Interviewer: Which surface of the target does this binder cover?

Designer: The target is a Longin domain-containing protein from Peronosporaceae. The binder, a nanobody, covers a lysine-rich helix and the neighbouring strands, where hydrophobic side chains lie among acidic ones. Every structure and outcome here is a model's prediction, with no experiment behind it.

Interviewer: The target sequence is: MSIFYCVVANSHCPLAEHSNGGDKSMNEFAQKLLKKLNLAEDAVESMDFDGKTYSYRVDNEVAYVCVTNAAFGKSSAALFLKHINQLFDNQFGIRGKATKLKLDMNRDFAPTLKKQMVSLERQ

The starting binder is: QVQLQESGGGLVQAGGSLRLSCAASGNIRSIIATGWYRQAPGKERELVASIVLDMSIKYADSVKGRFTISRDNAKNTVYLQMNSLKPEDTAVYYCAAKPVRGLGGGNIEDGEYNYWGQGTQVTVSS

Predicted complex (target, then binder):
């Protein structure tokens, strides 16, 4: 419940996502935030907006975004996204960067997102 | 880098209207928030209105119902429509922008903005 939304995207489209309840406006904001990122440049950043923390990681032209409450913490959000990055790379490799099919990995990876979001919720 | 150019200031009688424009150029795709600030002589600079990702608009209480912020994405321009102007609205008005990538992130609506225009004077006479 402390992690409300997570989405993975490449330079072409979103690839996988999971929402753990809450207002759809957070999902929309995260999607718009993705469109502002330069995926050619690796980064780890966080920002606060409207009582939520939006954190992103860019690694090797793939972006990972999550939305949390403030209590979760920005350092914890960065570690969560690093872990999601590792799991995603292990499962999909080069295909994650190359695909142009919207939500191509969603069926295979959304359950993983859900599991990881729940396991870190109480920390 | 991002450059911001304000226009539309001037002298107006109380009760009148002005429309300020903030034109952005340079690396404008990275901008997630644009705000209007104002500073009267001898006073601290204050946030007047802000717009985030075309999704959220905020106003200072002193201007609610009188001022409207809007964005024209095709022209990369943010507007501040100022109606029912009062002498206490007299100030230099500044446009400011915050990129998606910043030092430590911070609060999009409240923290330091990274890019600033030169300001435009608004003077409201009695």

Numbering is sequential along each chain, without an antibody scheme. Substitutions are all in the binder, and each variant is compared with the reference, the best design so far.

Assume Ile108 to Tyr and Glu109 to Met are introduced in CDR3. What happens to predicted binding?

Designer: It drops sharply. Ile108 rests against target Phe29, Met47 and Phe49 and makes a backbone hydrogen bond with target Asp48, whereas tyrosine only grazes Met47 and Asp48. Met109 loses the glutamate's contact with Phe49. The loop seems to loosen, though either substitution could be responsible.

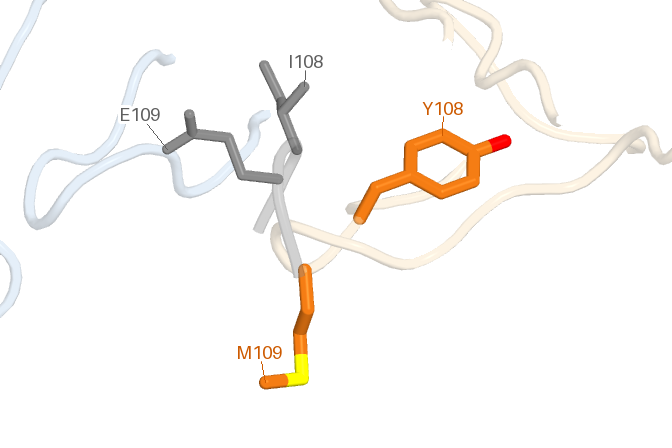
Ile108 to Tyr and Glu109 to Met, with the old binder laid onto the new pose, old side chains gray and new ones orange; target residues, blue in close-ups, are too distant to appear. These views use one predicted model apiece and draw its polar contacts as dashes; a bond that most other predictions lack is treated as absent in the text.

Interviewer: How does Gly106 to Ser affect the thermodynamic favourability of binding?

Designer: It's predicted to stay about level. Serine keeps this CDR3 position's backbone hydrogen bond with target Asp48, so a small side chain apparently fits. The reference is unchanged.

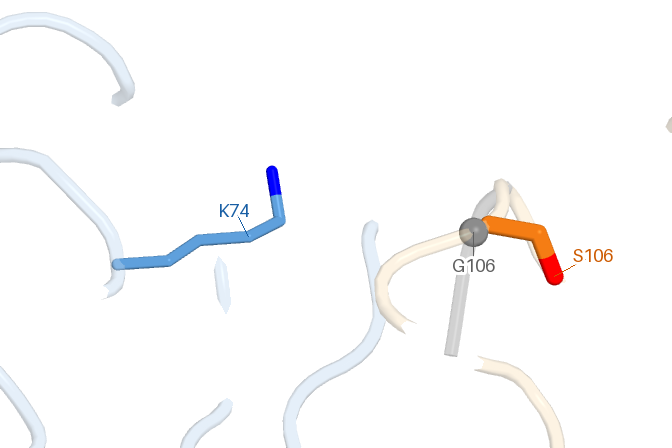
Gly106 to Ser, with target Lys74.

Interviewer: I'm deciding whether to order Leu53 to Tyr with Gly105 to Phe. Better or worse than the reference?

Designer: Far worse, by prediction. Leu53 in CDR2 lies against target Phe29, Lys32 and Lys36, while Gly105 in CDR3 skims target Ser46 and Met47. The variant has no reliable placement, so crowding by either ring is only a guess.

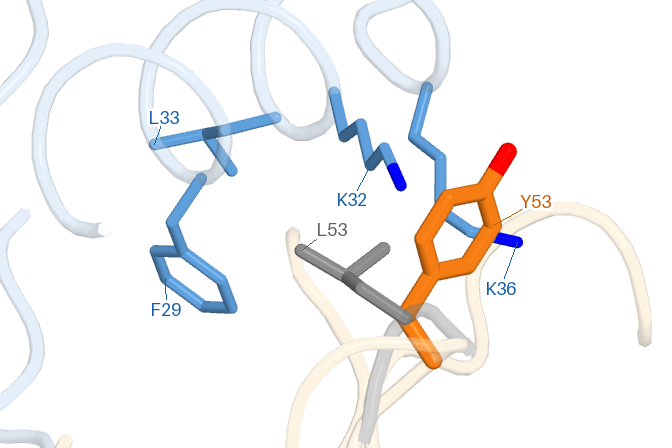
Leu53 to Tyr, with target Phe29, Lys32, Leu33 and Lys36.

Interviewer: Any binding benefit from Val52 to Phe with Asp54 to Glu, both in CDR2?

Designer: Yes, a predicted benefit. Valine touches target Phe29 and Phe49; phenylalanine reaches Met47, Phe49 and Tyr54, a hydrophobic patch suited to a ring. Asp54 hardly meets target Lys32, but the longer glutamate forms salt bridges with Lys32 and Lys36. Either could contribute, and both carry forward into the new reference.

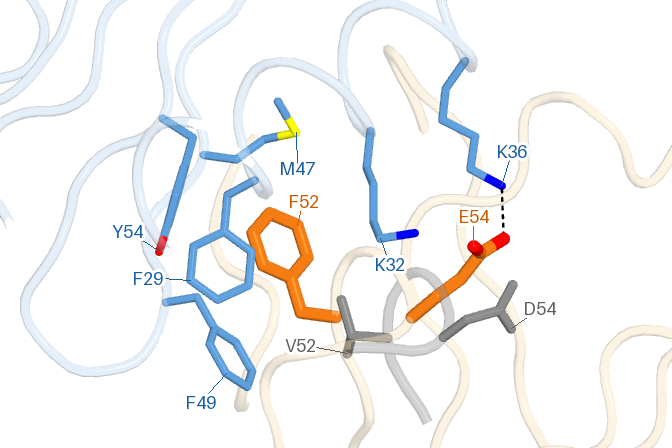
Val52 to Phe and Asp54 to Glu, with target Phe29, Lys32, Lys36, Met47, Phe49 and Tyr54.

Interviewer: Assume Arg101 to Gly is introduced. Is binding predicted to rise or drop?

Designer: To drop. This CDR3 arginine forms a salt bridge with target Glu41 and lies along Ala43 and Glu45. Glycine offers only backbone hydrogen bonds, to target Glu45 and Tyr56. Binder Lys98 picks up a salt bridge with Glu45, apparently too little to compensate.

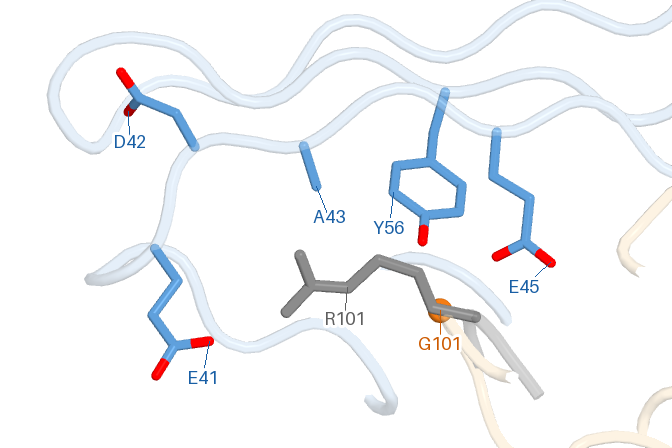
Arg101 to Gly, with target Glu41, Asp42, Ala43, Glu45 and Tyr56.

Interviewer: How is the favourability of binding affected by Asn107 to Ser?

Designer: It's predicted to fall steeply. Both residues merely brush target Asp48 and Lys74, so the direct contacts don't explain it. Binder Arg101 and Gly106 lose backbone hydrogen bonds to the target, suggesting that asparagine helps shape CDR3.

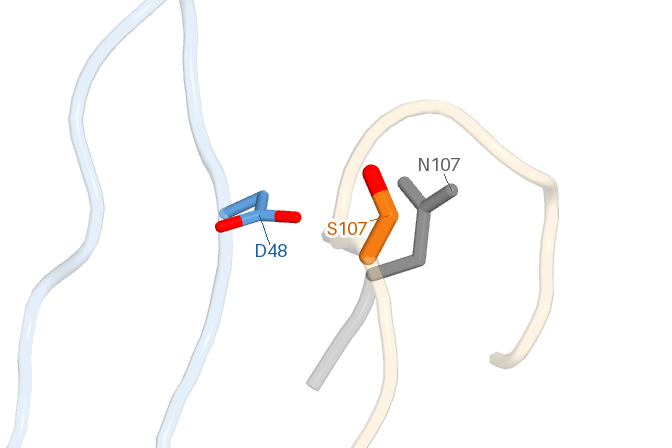
Asn107 to Ser, with target Asp48.

Interviewer: Would Ile32 to Pro with Glu109 to Gly be a better or worse order?

Designer: Much worse, in the model. Ile32 in CDR1 touches target Lys36 and Met47, while Glu109 contacts target Phe49 and hydrogen-bonds to the backbone of Asp50. The variant sits differently, with proline against target Glu45 and glycine just grazing Lys74. Either substitution could disturb its loop.

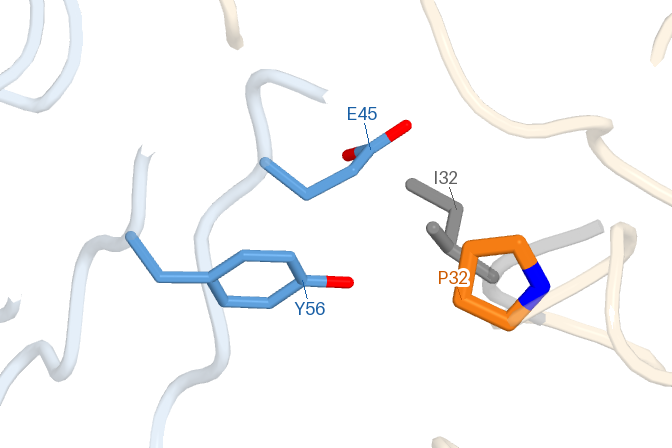
Ile32 to Pro, with the old binder laid onto the new pose and target Glu45 and Tyr56 drawn.

Interviewer: Any benefit from Phe52 to Ile with Met55 to Ile?

Designer: None; it's a predicted liability. Ile52 touches target Phe29 and Phe49, as valine does, giving up Met47 and Tyr54. Ile55 keeps methionine's partners, target Glu28, Phe29 and Lys32. Binder Glu54 also loses its salt bridges. The missing ring is a plausible cause, but it isn't isolated here.

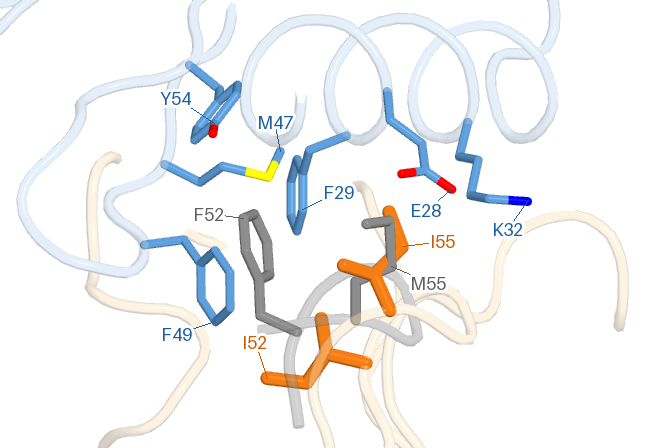
Met55 to Ile and Phe52 to Ile, with target Glu28, Phe29, Lys32, Met47, Phe49 and Tyr54.

Interviewer: Assume Gly102 to Glu is introduced in CDR3. Which way does predicted binding go?

Designer: A long way down. Either residue makes only faint contact with target Glu45, but binder Phe52 and Ile108 both slip off target Met47. An added negative charge may be unwelcome beside this acidic stretch, or the loop may need glycine's flexibility.

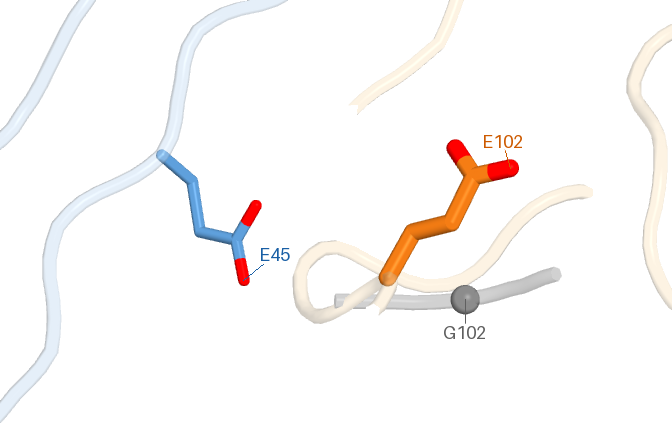
Gly102 to Glu, with target Glu45.

Interviewer: How does Ile57 to Lys, in CDR2, affect the favourability of binding?

Designer: It's predicted to go up. Isoleucine skims target Phe49, and lysine skims Phe49 and Asp50. A positive charge near that aspartate may help, although no salt bridge appears and such light contacts don't settle the cause. Lys57 joins the reference.

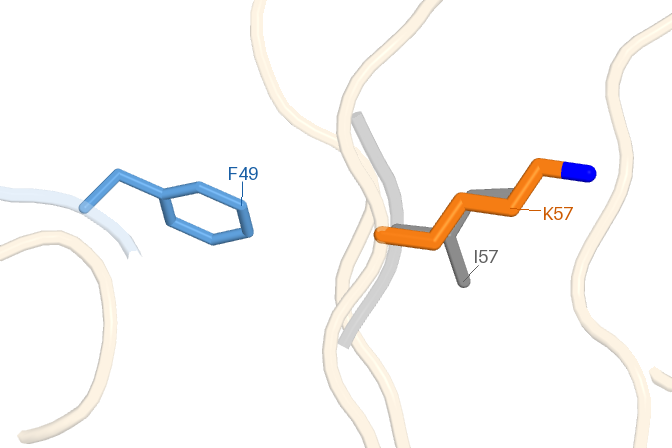
Ile57 to Lys, with target Phe49.

Interviewer: Suppose I order Ser30 to Asn with Gly106 to Val. Better or worse?

Designer: Predicted binding is far worse. Position 30 in CDR1 stays at the fringe of target Lys36. Valine, however, moves the backbone hydrogen bond at 106 from target Asp48 to Ser46. Its branched side chain may displace the loop, though the asparagine could also matter.

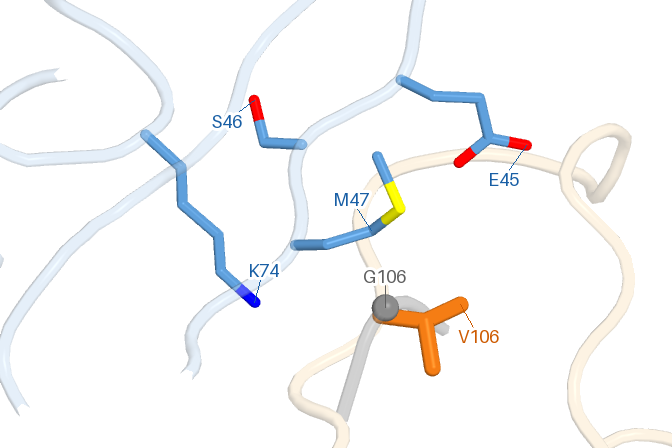
Gly106 to Val, with target Glu45, Ser46, Met47 and Lys74.

Interviewer: Any binding benefit from Arg29 to Leu with Ser50 to Pro?

Designer: No, the model predicts a loss. Arg29 in CDR1 hydrogen-bonds to the backbone of target Leu37, which leucine's side chain cannot do. Pro50 in CDR2 meets target Phe49 more fully than serine, but binder Glu54 loses its salt bridge to target Lys36. The substitutions' effects can't be separated.

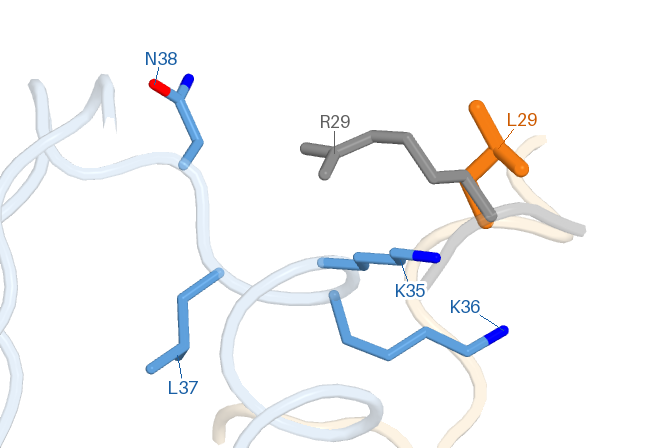
Arg29 to Leu, with target Lys35, Lys36, Leu37 and Asn38.

Interviewer: Assume Ser56 to Thr is introduced. How is binding predicted to respond?

Designer: With a large drop. This CDR2 serine nestles against target Phe29 and Phe49. Threonine keeps only Phe49, and binder Phe52 loses target Met47. The space seems too snug for an extra methyl group.

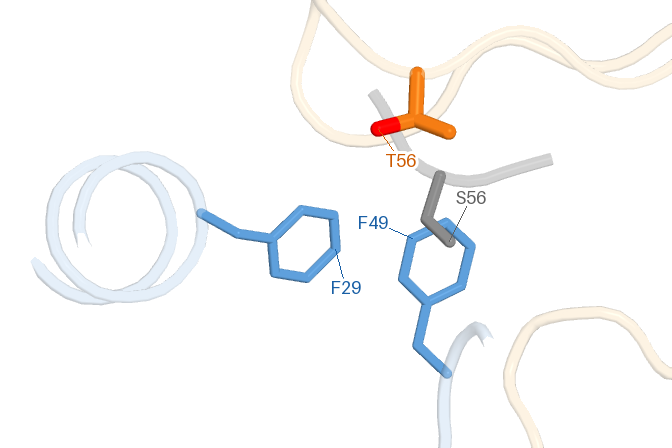
Ser56 to Thr, with target Phe29 and Phe49.

Interviewer: What does Phe52 to Ala do to the favourability of binding?

Designer: It's predicted to plunge. The ring spans target Met47, Phe49 and Tyr54, and with alanine the model finds no convincing pose. This substitution stands alone, which supports the ring as an anchor, consistent with the valine and isoleucine designs.

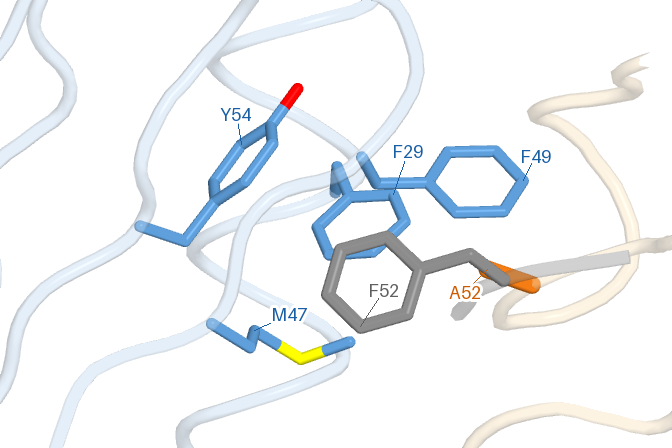
Phe52 to Ala, with target Phe29, Met47, Phe49 and Tyr54.

Interviewer: I'm considering Lys58 to Asn with Ile108 to Leu. How does that compare with the reference?

Designer: It's expected to bind far worse. Lys58 in CDR2 lies against target Phe49 and Asp50, and Ile108 also touches Phe49. The variant's position is uncertain, so I can't tell whether the lost charge or the altered branching matters more.

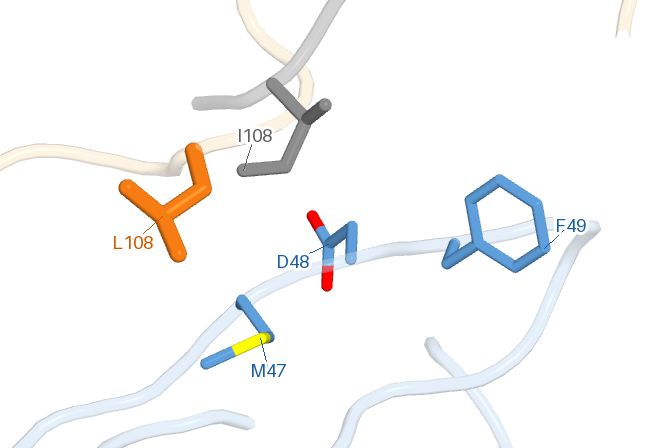
Ile108 to Leu, with target Met47, Asp48 and Phe49.

Interviewer: Any benefit from Leu53 to Lys with Glu109 to Tyr?

Designer: None; it's a major predicted liability. Leu53 now sits among target Phe29, Lys32 and Leu33, a largely hydrophobic spot where another positive charge would plausibly be unwelcome. Tyrosine replaces the glutamate that hydrogen-bonds to target Asp50's backbone. With no dependable pose, neither explanation is established.

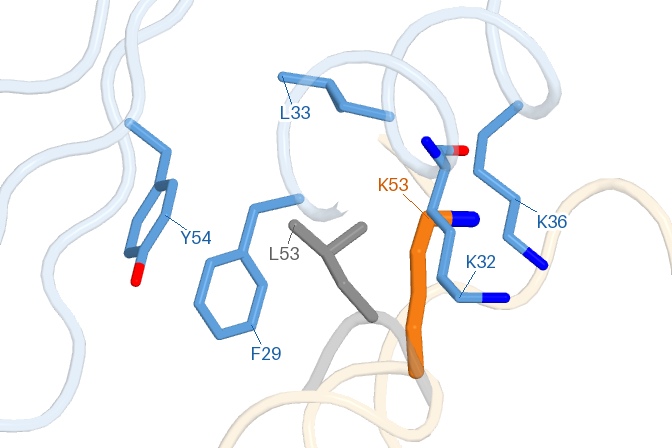
Leu53 to Lys, with the variant laid onto the earlier design's pose and target Phe29, Lys32, Leu33, Lys36 and Tyr54 drawn.

Interviewer: Assume Ile108 to Val is introduced. What is predicted for binding?

Designer: A steep drop. Valine keeps the contact with target Phe49 and even adds a backbone hydrogen bond with Asp48, so local contacts don't explain it. Binder Arg101 lets go of target Glu45, hinting that isoleucine's exact shape supports the wider loop.

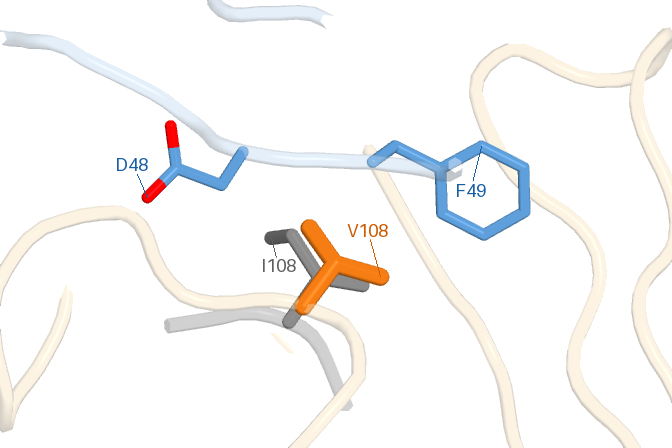
Ile108 to Val, with target Asp48 and Phe49.

Interviewer: How is the favourability of binding affected by Gly106 to Pro?

Designer: It's predicted to go down greatly. Proline touches target Ser46 and Lys74, but it has no backbone NH, and the hydrogen bond with Asp48 disappears. Binder Arg101 also loses target Glu45. Since serine keeps the Asp48 bond and valine doesn't, that pairing probably matters.

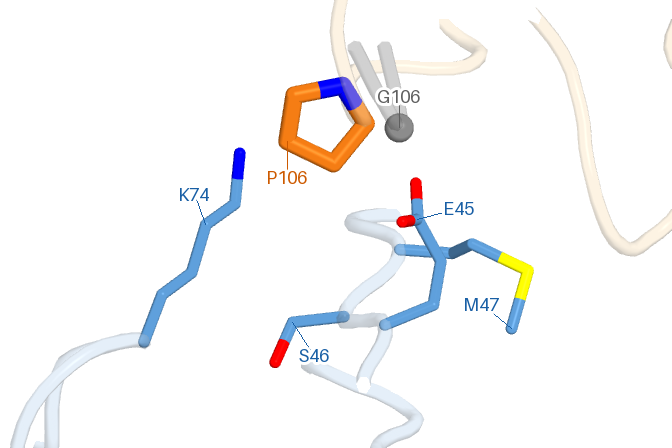
Gly106 to Pro, with target Glu45, Ser46, Met47 and Lys74.

Interviewer: Which design comes out best overall?

Designer: The one carrying Val52 to Phe, Asp54 to Glu and Ile57 to Lys. It's predicted to bind far better than the start, with a confidently modelled interface.

Its sequence is: QVQLQESGGGLVQAGGSLRLSCAASGNIRSIIATGWYRQAPGKERELVASIFLEMSKKYADSVKGRFTISRDNAKNTVYLQMNSLKPEDTAVYYCAAKPVRGLGGGNIEDGEYNYWGQGTQVTVSS

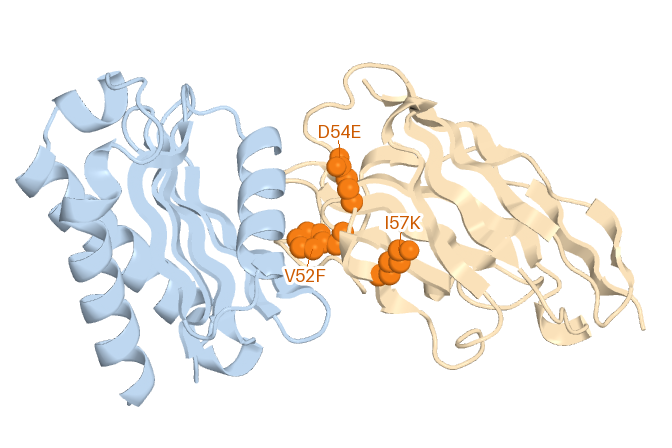
The whole final complex, with the target pale blue, the binder pale orange and side chains that differ from the start as orange spheres.

Interviewer: What does this target want from a binder?

Designer: The predictions favour hydrophobic cover for target Phe29, Met47, Phe49 and Tyr54, from an aromatic ring at binder position 52, leucine at 53, a small serine at 56 and isoleucine at 108. Around that, they favour complementary charges: binder Glu54 facing target Lys32 and Lys36, binder Arg101 facing target Glu41, and binder Lys57 near target Asp50. Binder position 106 does best as glycine or serine, with its backbone paired to target Asp48.

They disfavour shrinking the binder's Phe52, Asn107 or Ile108, stripping away Arg101, and putting threonine at 56, glutamate at 102 or proline at 106. Binder Arg29, Ile32, Leu53, Lys58 and Glu109 also look worth keeping, though that evidence comes only from paired substitutions.